Researcher: The target is the molybdopterin synthase sulfur carrier subunit from Candidatus Thermoplasmatota, possibly just one domain of it: MPKILLFSTLREKLGIKELQLEVEGTVLDILREMEKIGYPVGDLVLKDGKVKRGFIILVNGKNIVHLEGLSTRVGVADKVAIFPPAGGG

The starting design is a 118-residue nanobody: QVQLQESGGGLVQPGGSLRLSCIASGRTELIYRTGWFRQVPGKERTFVSGINLNGDTTYYVNSVKGRFTISRDRAKNTVYLQMNSLKPEDTAVYYCAAPARGEPWAYWGQGTQVTVSS

The predicted pose of the binder on its target:
Amino acid sequence: MPKILLFSTLREKLGIKELQLEVEGTVLDILREMEKIGYPVGDLVLKDGKVKRGFIILVNGKNIVHLEGLSTRVGVADKVAIFPPAGGG
Amino acid sequence: QVQLQESGGGLVQPGGSLRLSCIASGRTELIYRTGWFRQVPGKERTFVSGINLNGDTTYYVNSVKGRFTISRDRAKNTVYLQMNSLKPEDTAVYYCAAPARGEPWAYWGQGTQVTVSS
Repeated sequence: MPKILLFSTLREKLGIKELQLEVEGTVLDILREMEKIGYPVGDLVLKDGKVKRGFIILVNGKNIVHLEGLSTRVGVADKVAIFPPAGGG
Repeated sequence: QVQLQESGGGLVQPGGSLRLSCIASGRTELIYRTGWFRQVPGKERTFVSGINLNGDTTYYVNSVKGRFTISRDRAKNTVYLQMNSLKPEDTAVYYCAAPARGEPWAYWGQGTQVTVSS
């Protein structure tokens, strides 16, 4: 089960710092599953199907912009970390 | 322990409105978040809207944004879901839920039927 880690203001807005999902797939699939189970992280992180400016999504420590973006595959042993913009308003 | 009870469902025409209520009892001081879910027969329950009770932060899935409003009355231990501009696609059993001690959604009500039909 992939582990999803939320940081900074995402923790405060969603009321949770981490959770494990019973689904694997792309990063986008993970965000959709999180919405289905009550954690609409995609609404905070995405705009028009793209990661909002300043947000960072890591899969196993690597930024998805250096991988396949939102189509990056996430397996059962993987960790996905999501960070909001750092202080840039 | 926490007990949740929904009310306010019913039959309404497309474009109509309903207001759902979720009344909490028992150890209500343990509730830091309340969510509304809905379930169509043969499908899994899915999140609709939620509210974090520490800062009144609200969340909505895209299909209900601008039509549904979640709110609360702290004195009555009640969370509301105001549903406007209802569509046939909103037909479902609606459940409220709350977490327990780090468990995402441990407590559930029995559900209230919402039917949107001509």

How does it sit on the target?

Modeller: The model cannot place it reliably. All structures and binding effects here are computed predictions, not laboratory measurements. Residues are numbered sequentially along each chain, without an antibody numbering scheme.

Researcher: The first round mutates the binder's CDR2, N52→R. What happens?

Modeller: Predicted binding is essentially unchanged. The nanobody's position is uncertain with either the small amide or the long, positive side chain, so the starting design remains the running best.

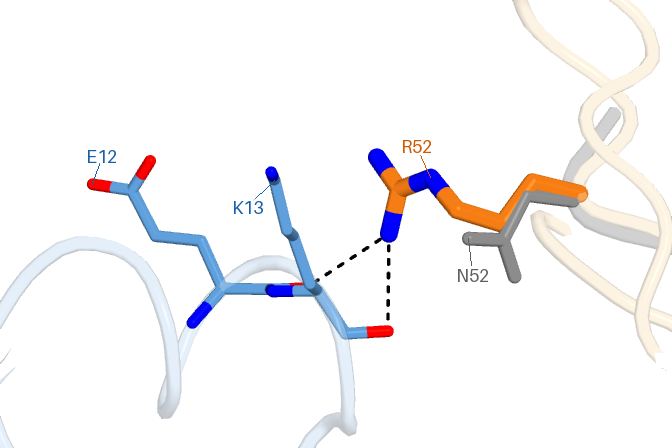
N52→R beside target E12 and K13, with the old binder laid onto the new pose; close-ups show old side chains gray, new ones orange and target residues blue. The close-ups each come from a single predicted structure, whose polar contacts are dashed; the text follows the consensus of the predictions, so the two can differ.

Researcher: What about Y59→R in CDR2 with W105→F in CDR3?

Modeller: The pair comes out behind in the prediction and is dropped. One aromatic becomes charged and the other shrinks, but neither design settles into place, so contacts cannot explain the decline.

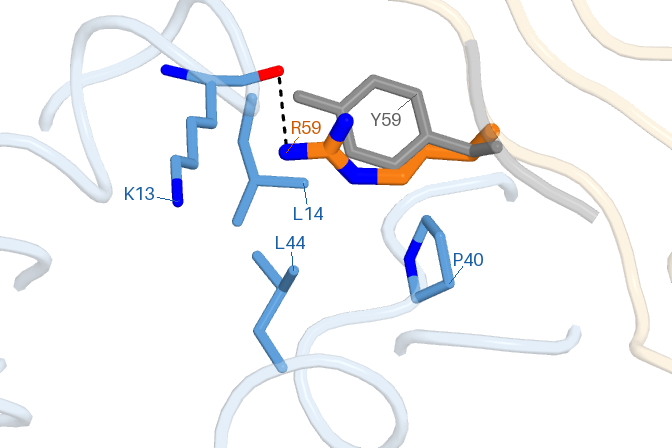
Y59→R with target K13, L14, P40 and L44.

Researcher: And G102→N, in CDR3?

Modeller: Predicted affinity rises, and this becomes the running best. The nanobody now has a defined position, although N102 itself makes no consistent contact with the target. Replacing flexible glycine may help by restricting the loop's shape.

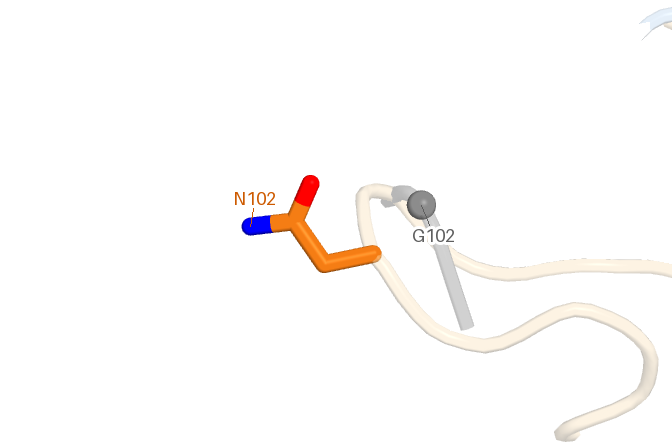
G102→N, with no target residue close enough to draw.

Researcher: With N102 in place, what does Y59→L do?

Modeller: It finishes about level in the prediction, so Y59 stays. The tyrosine hydrogen-bonds to the target's K13 backbone and lies against K13, L14, P40 and L44. Leucine keeps only P40 and L44. Binder N52 also loses its bond to K13, while binder T57 moves against that residue, perhaps compensating.

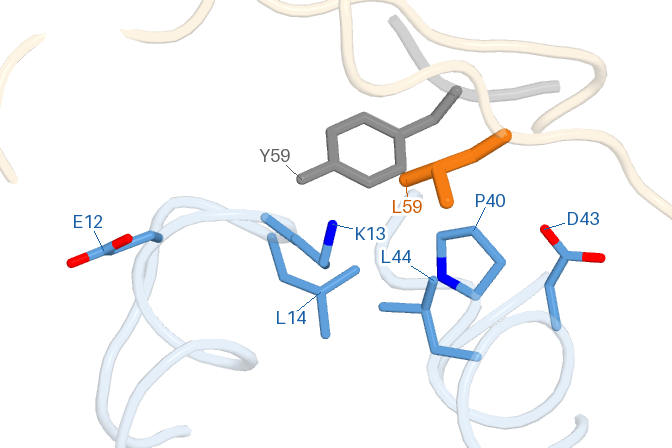
Y59→L among target E12, K13, L14, P40, D43 and L44.

Researcher: How does R33→K in CDR1 fare?

Modeller: Predicted binding is weaker. The arginine hydrogen-bonds to the backbone of target L14 and G38, and with lysine the placement becomes uncertain. Positive charge alone apparently cannot stand in for arginine's broad, hydrogen-bonding tip.

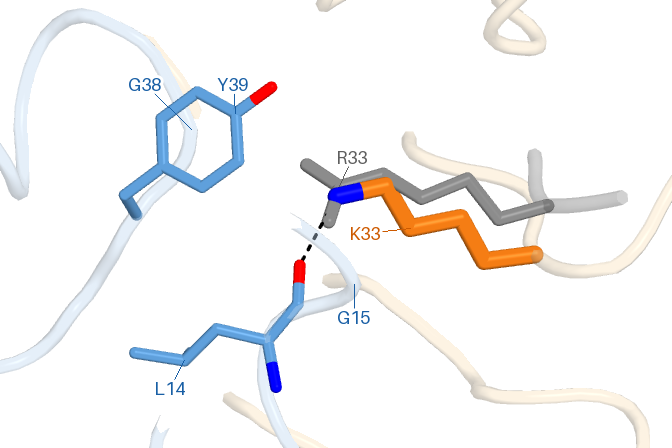
R33→K with target L14, G15, G38 and Y39.

Researcher: And removing that side chain, with R33→G?

Modeller: Predicted affinity falls sharply. Glycine has nothing to reach the target's L14 and G38 backbone with, and the model no longer finds a dependable arrangement.

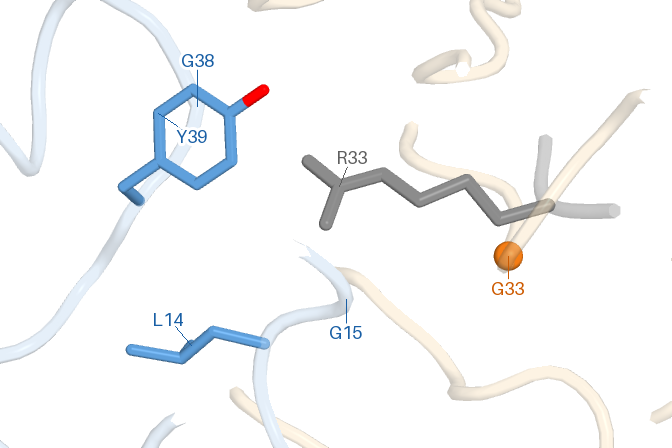
R33→G with target L14, G15, G38 and Y39.

Researcher: What about R33→M?

Modeller: That design is much less likely to bind, by the model, and its position is again unresolved. Methionine is long but cannot donate arginine's hydrogen bonds, which suggests length is not enough.

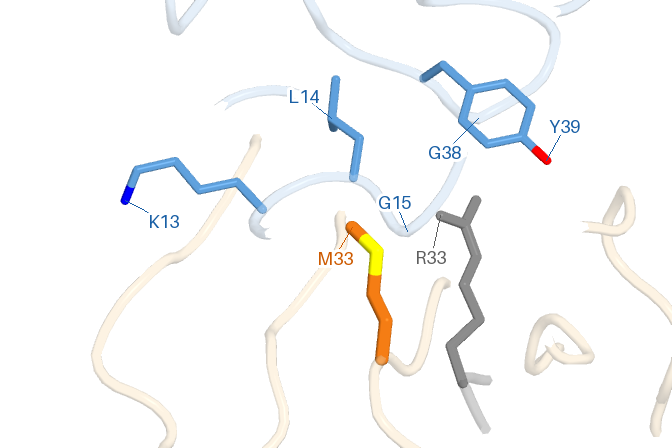
R33→M with target K13, L14, G15, G38 and Y39.

Researcher: Suppose R33→L comes together with N52→V?

Modeller: The modelled interface deteriorates badly, leaving no clear placement. These hydrophobic side chains cannot make R33's bonds to the target's L14 and G38 backbone, or N52's to its K13 backbone. Their shares of the loss cannot be separated, and both original residues stay.

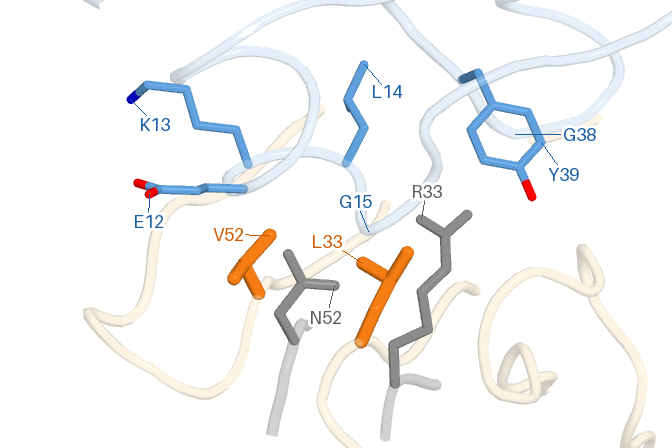
R33→L and N52→V with target E12, K13, L14, G15, G38 and Y39.

Researcher: In CDR3, what comes of P104→V?

Modeller: It comes out behind in the prediction. Proline nestles against the target's I16, L19 and Y39, whereas the valine design cannot be placed reliably. Both are hydrophobic, so the ring's shape or its restraint on the loop may matter in this design.

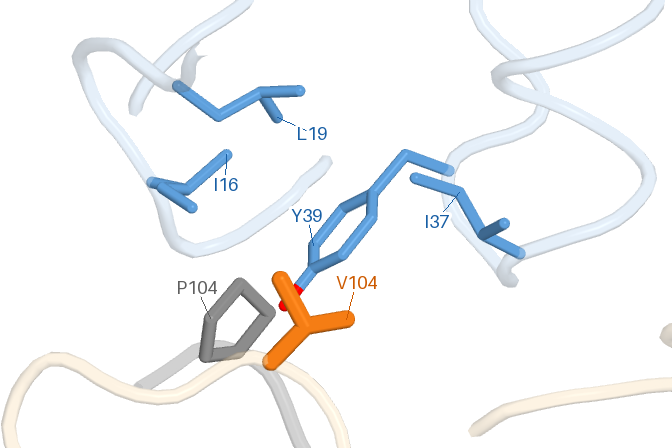
P104→V with target I16, L19, I37 and Y39.

Researcher: And Y59→W, in CDR2?

Modeller: Predicted binding weakens, and Y59 is retained. The binding position becomes uncertain. Since the smaller leucine is tolerated, tryptophan may be too bulky for the space by target L14, P40 and L44.

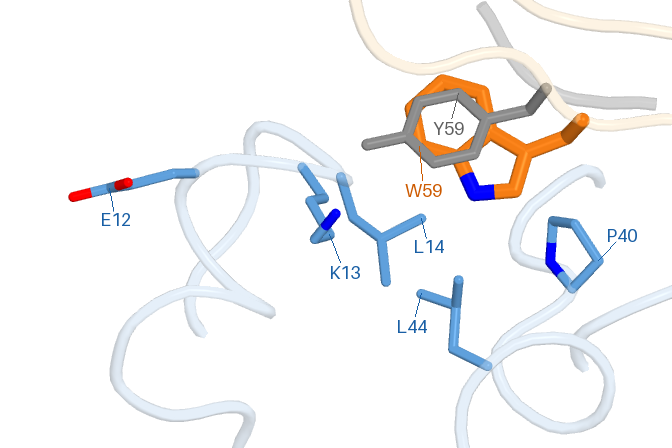
Y59→W with target E12, K13, L14, P40 and L44.

Researcher: How about Y32→F in CDR1 with P99→N in CDR3?

Modeller: The modelled interface improves greatly, and both mutations enter the running best. Y32 only grazes target G15, while F32, lacking the hydroxyl, rests against it. P99 has no regular contact, while N99 brushes target L14 and Y39.

Binder N102 also gains a hydrogen bond between its backbone and G15's. Meanwhile binder R33 loses its bond to target L14, binder T46 leaves target K36, and binder P104 loosens from target Y39. The loops may be seating differently, but neither mutation can be credited alone.

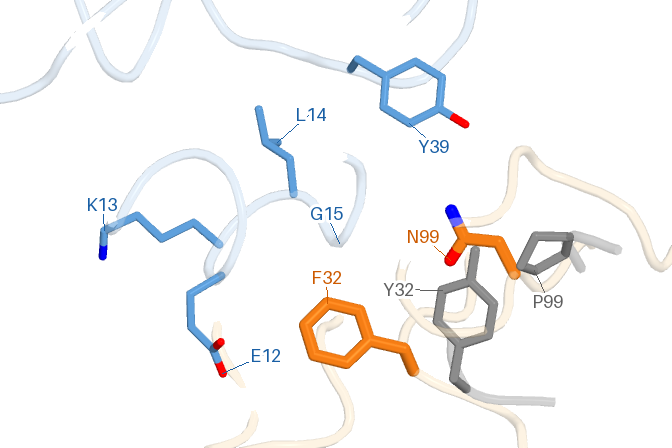
Y32→F and P99→N with target E12, K13, L14, G15 and Y39.

Researcher: On that design, what do R33→Y and N102→T do?

Modeller: Predicted affinity falls, so neither is kept. Y33 preserves arginine's contact with target L14 and its bond to the G38 backbone, and adds contact with Y39. T102 touches target K17 but lacks N102's backbone bond to G15.

Binder T57, N99 and P104 gain contacts, but the framework gives way: F37 leaves target G38, F47 loses its backbone bond to target K36, and V61 leaves target E35. Those losses may outweigh the gains.

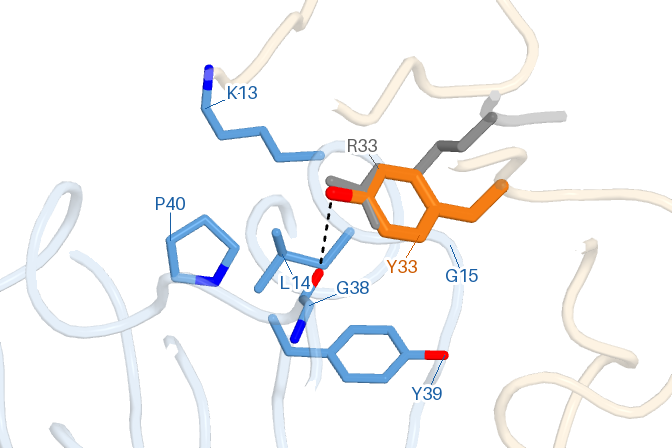
R33→Y with target K13, L14, G15, G38, Y39 and P40.

Researcher: And Y59→N with N102→F?

Modeller: This pair is less likely to bind, by the model, and is set aside. In the running best, Y59 hydrogen-bonds to target E35 and contacts P40 and D43; the shorter asparagine keeps only P40. F102 trades the backbone bond to target G15 for contact with K17.

Binder N52 and T57 now meet target K13, and binder N99 bonds to G15, but binder F37 again leaves target G38. Either mutation could be responsible.

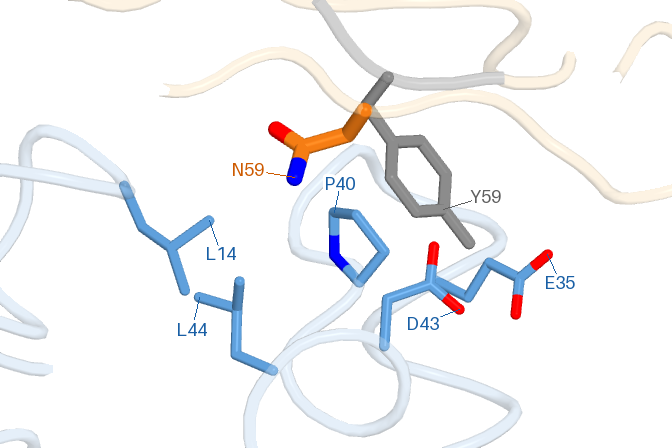
Y59→N with target L14, E35, P40, D43 and L44.

Researcher: What does P104→L do in CDR3?

Modeller: Predicted binding holds about steady, so proline stays. It only skims target I16 and Y39 here. Leucine lies more firmly against Y39, and binder T46 regains target K36, but the extra contact brings no clear benefit.

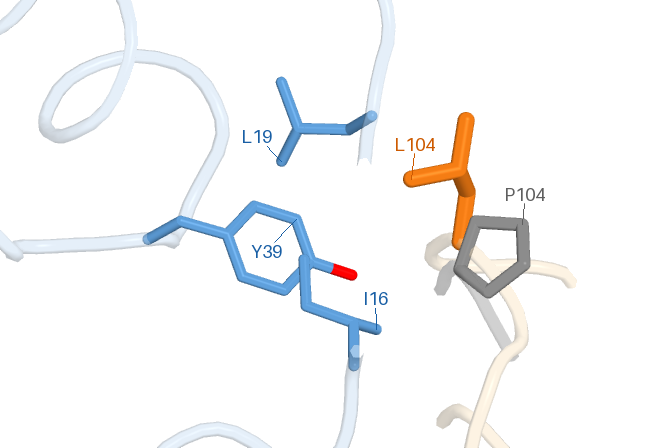
P104→L with target I16, L19 and Y39.

Researcher: Back in CDR1, what about R33→Q?

Modeller: It comes out ahead in the prediction and becomes the running best. Arginine's contact with target L14 and bond to G38 give way to glutamine's light touch on K13, L14 and Y39. Binder F32 now reaches target L14, and binder T46 and F47 settle against target K36.

A shorter, still polar side chain may let the surrounding surface close in. The lysine, glycine, methionine and leucine variants all lack F32 and N99, so arginine's bonds may matter more without that pair.

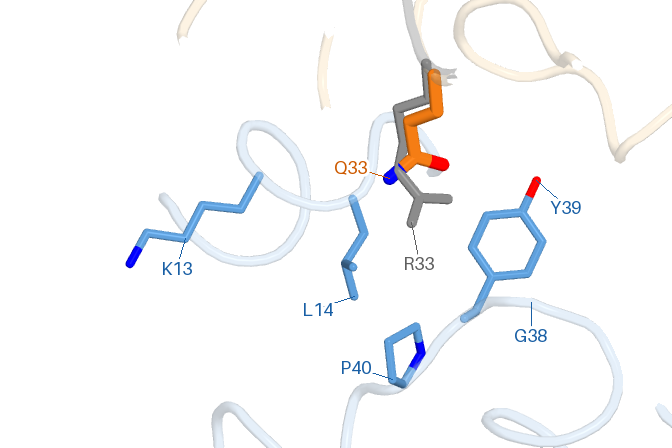
R33→Q with target K13, L14, G38, Y39 and P40.

Researcher: With Q33 carried forward, how does N52→Q fare?

Modeller: Predicted binding is far weaker, so N52 stays. The amide, now one carbon further out, bonds to the backbone of target E12 instead of K13. Binder W105 loses its bond to target G38, although binder P104 gains contact with Y39. The longer reach may shift the whole fit.

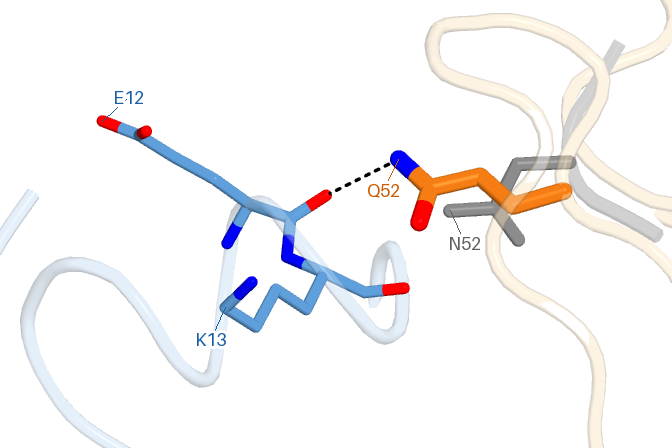
N52→Q with target E12 and K13.

Researcher: And P104→L on this running best?

Modeller: Predicted affinity drops steeply. Proline still only skims target I16 and Y39, yet with leucine the model cannot settle on a placement. The same mutation is neutral alongside R33, so its effect depends on the rest of the binder. The contacts do not show why.

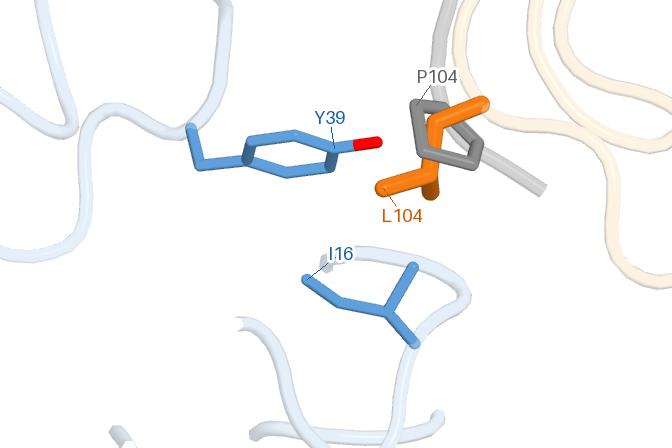
P104→L with target I16 and Y39.

Researcher: What about E29→S in CDR1 with W105→Y in CDR3?

Modeller: They come out far behind in the prediction and are dropped. Position 29 makes no consistent contact in either form. W105 hydrogen-bonds to the backbone of target I37 and G38 and lies against G38 and Y39; tyrosine keeps only the G38 contact.

Binder N102 loses its bond to target K17, while binder E103's backbone gains one to target Y39. Losing tryptophan's broad ring and its NH donor is the likelier cause, though this pair does not isolate it.

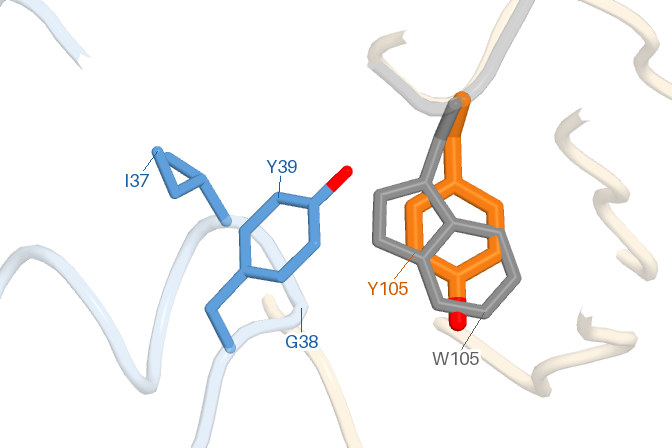
W105→Y with target I37, G38 and Y39.

Researcher: Which design is best overall?

Modeller: The one carrying Y32→F, R33→Q, P99→N and G102→N. Its predicted binding is far stronger than the starting design's, and the model places it confidently. Its sequence is: QVQLQESGGGLVQPGGSLRLSCIASGRTELIFQTGWFRQVPGKERTFVSGINLNGDTTYYVNSVKGRFTISRDRAKNTVYLQMNSLKPEDTAVYYCAANARNEPWAYWGQGTQVTVSS

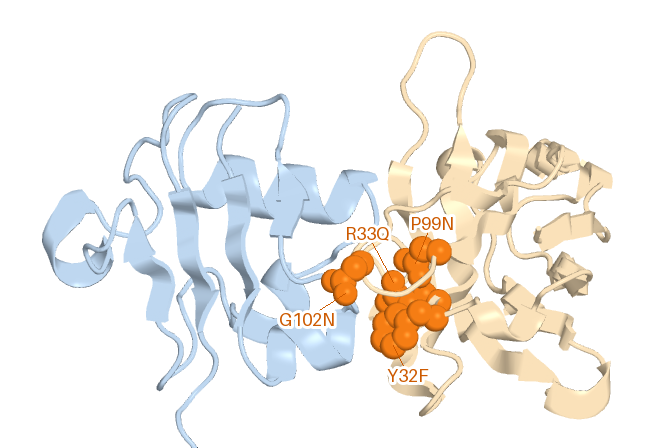
The final complex, with the target pale blue, the binder pale orange and side chains that differ from the start as orange spheres.

Researcher: So what does this target want from a binder?

Modeller: The predictions favor hydrogen bonds to exposed backbone where two target helices run into loops, supported by aromatic packing. Along the target's K13 to K17 stretch, binder F32 covers K13, L14 and G15, N52 and Y59 bond to K13, and N102 bonds to G15 and K17. Y59 also covers target L14, P40 and L44.

Along the target's K36 to P40 stretch, binder W105 bonds to I37 and G38 and lies against Y39, which binder N99 hydrogen-bonds to. The framework contributes too: F37 meets target I37 and G38, T46 and F47 hold target K36, and V61 meets target E35. Binder K65 forms a salt bridge with target D43, while binder E44 sits near the like-charged target E33, a possible liability.

The model therefore favors aromatics at binder positions 32 and 105, tyrosine or leucine at 59, short amides at 52, 99 and 102, and proline at 104, though 32, 99 and 105 change only in paired mutations. Position 33 does best as glutamine once F32 and N99 are present. The predictions argue against glycine or purely hydrophobic side chains at 33, a longer amide at 52, extra bulk at 59, and mutations that gain loop contacts while loosening the framework's hold.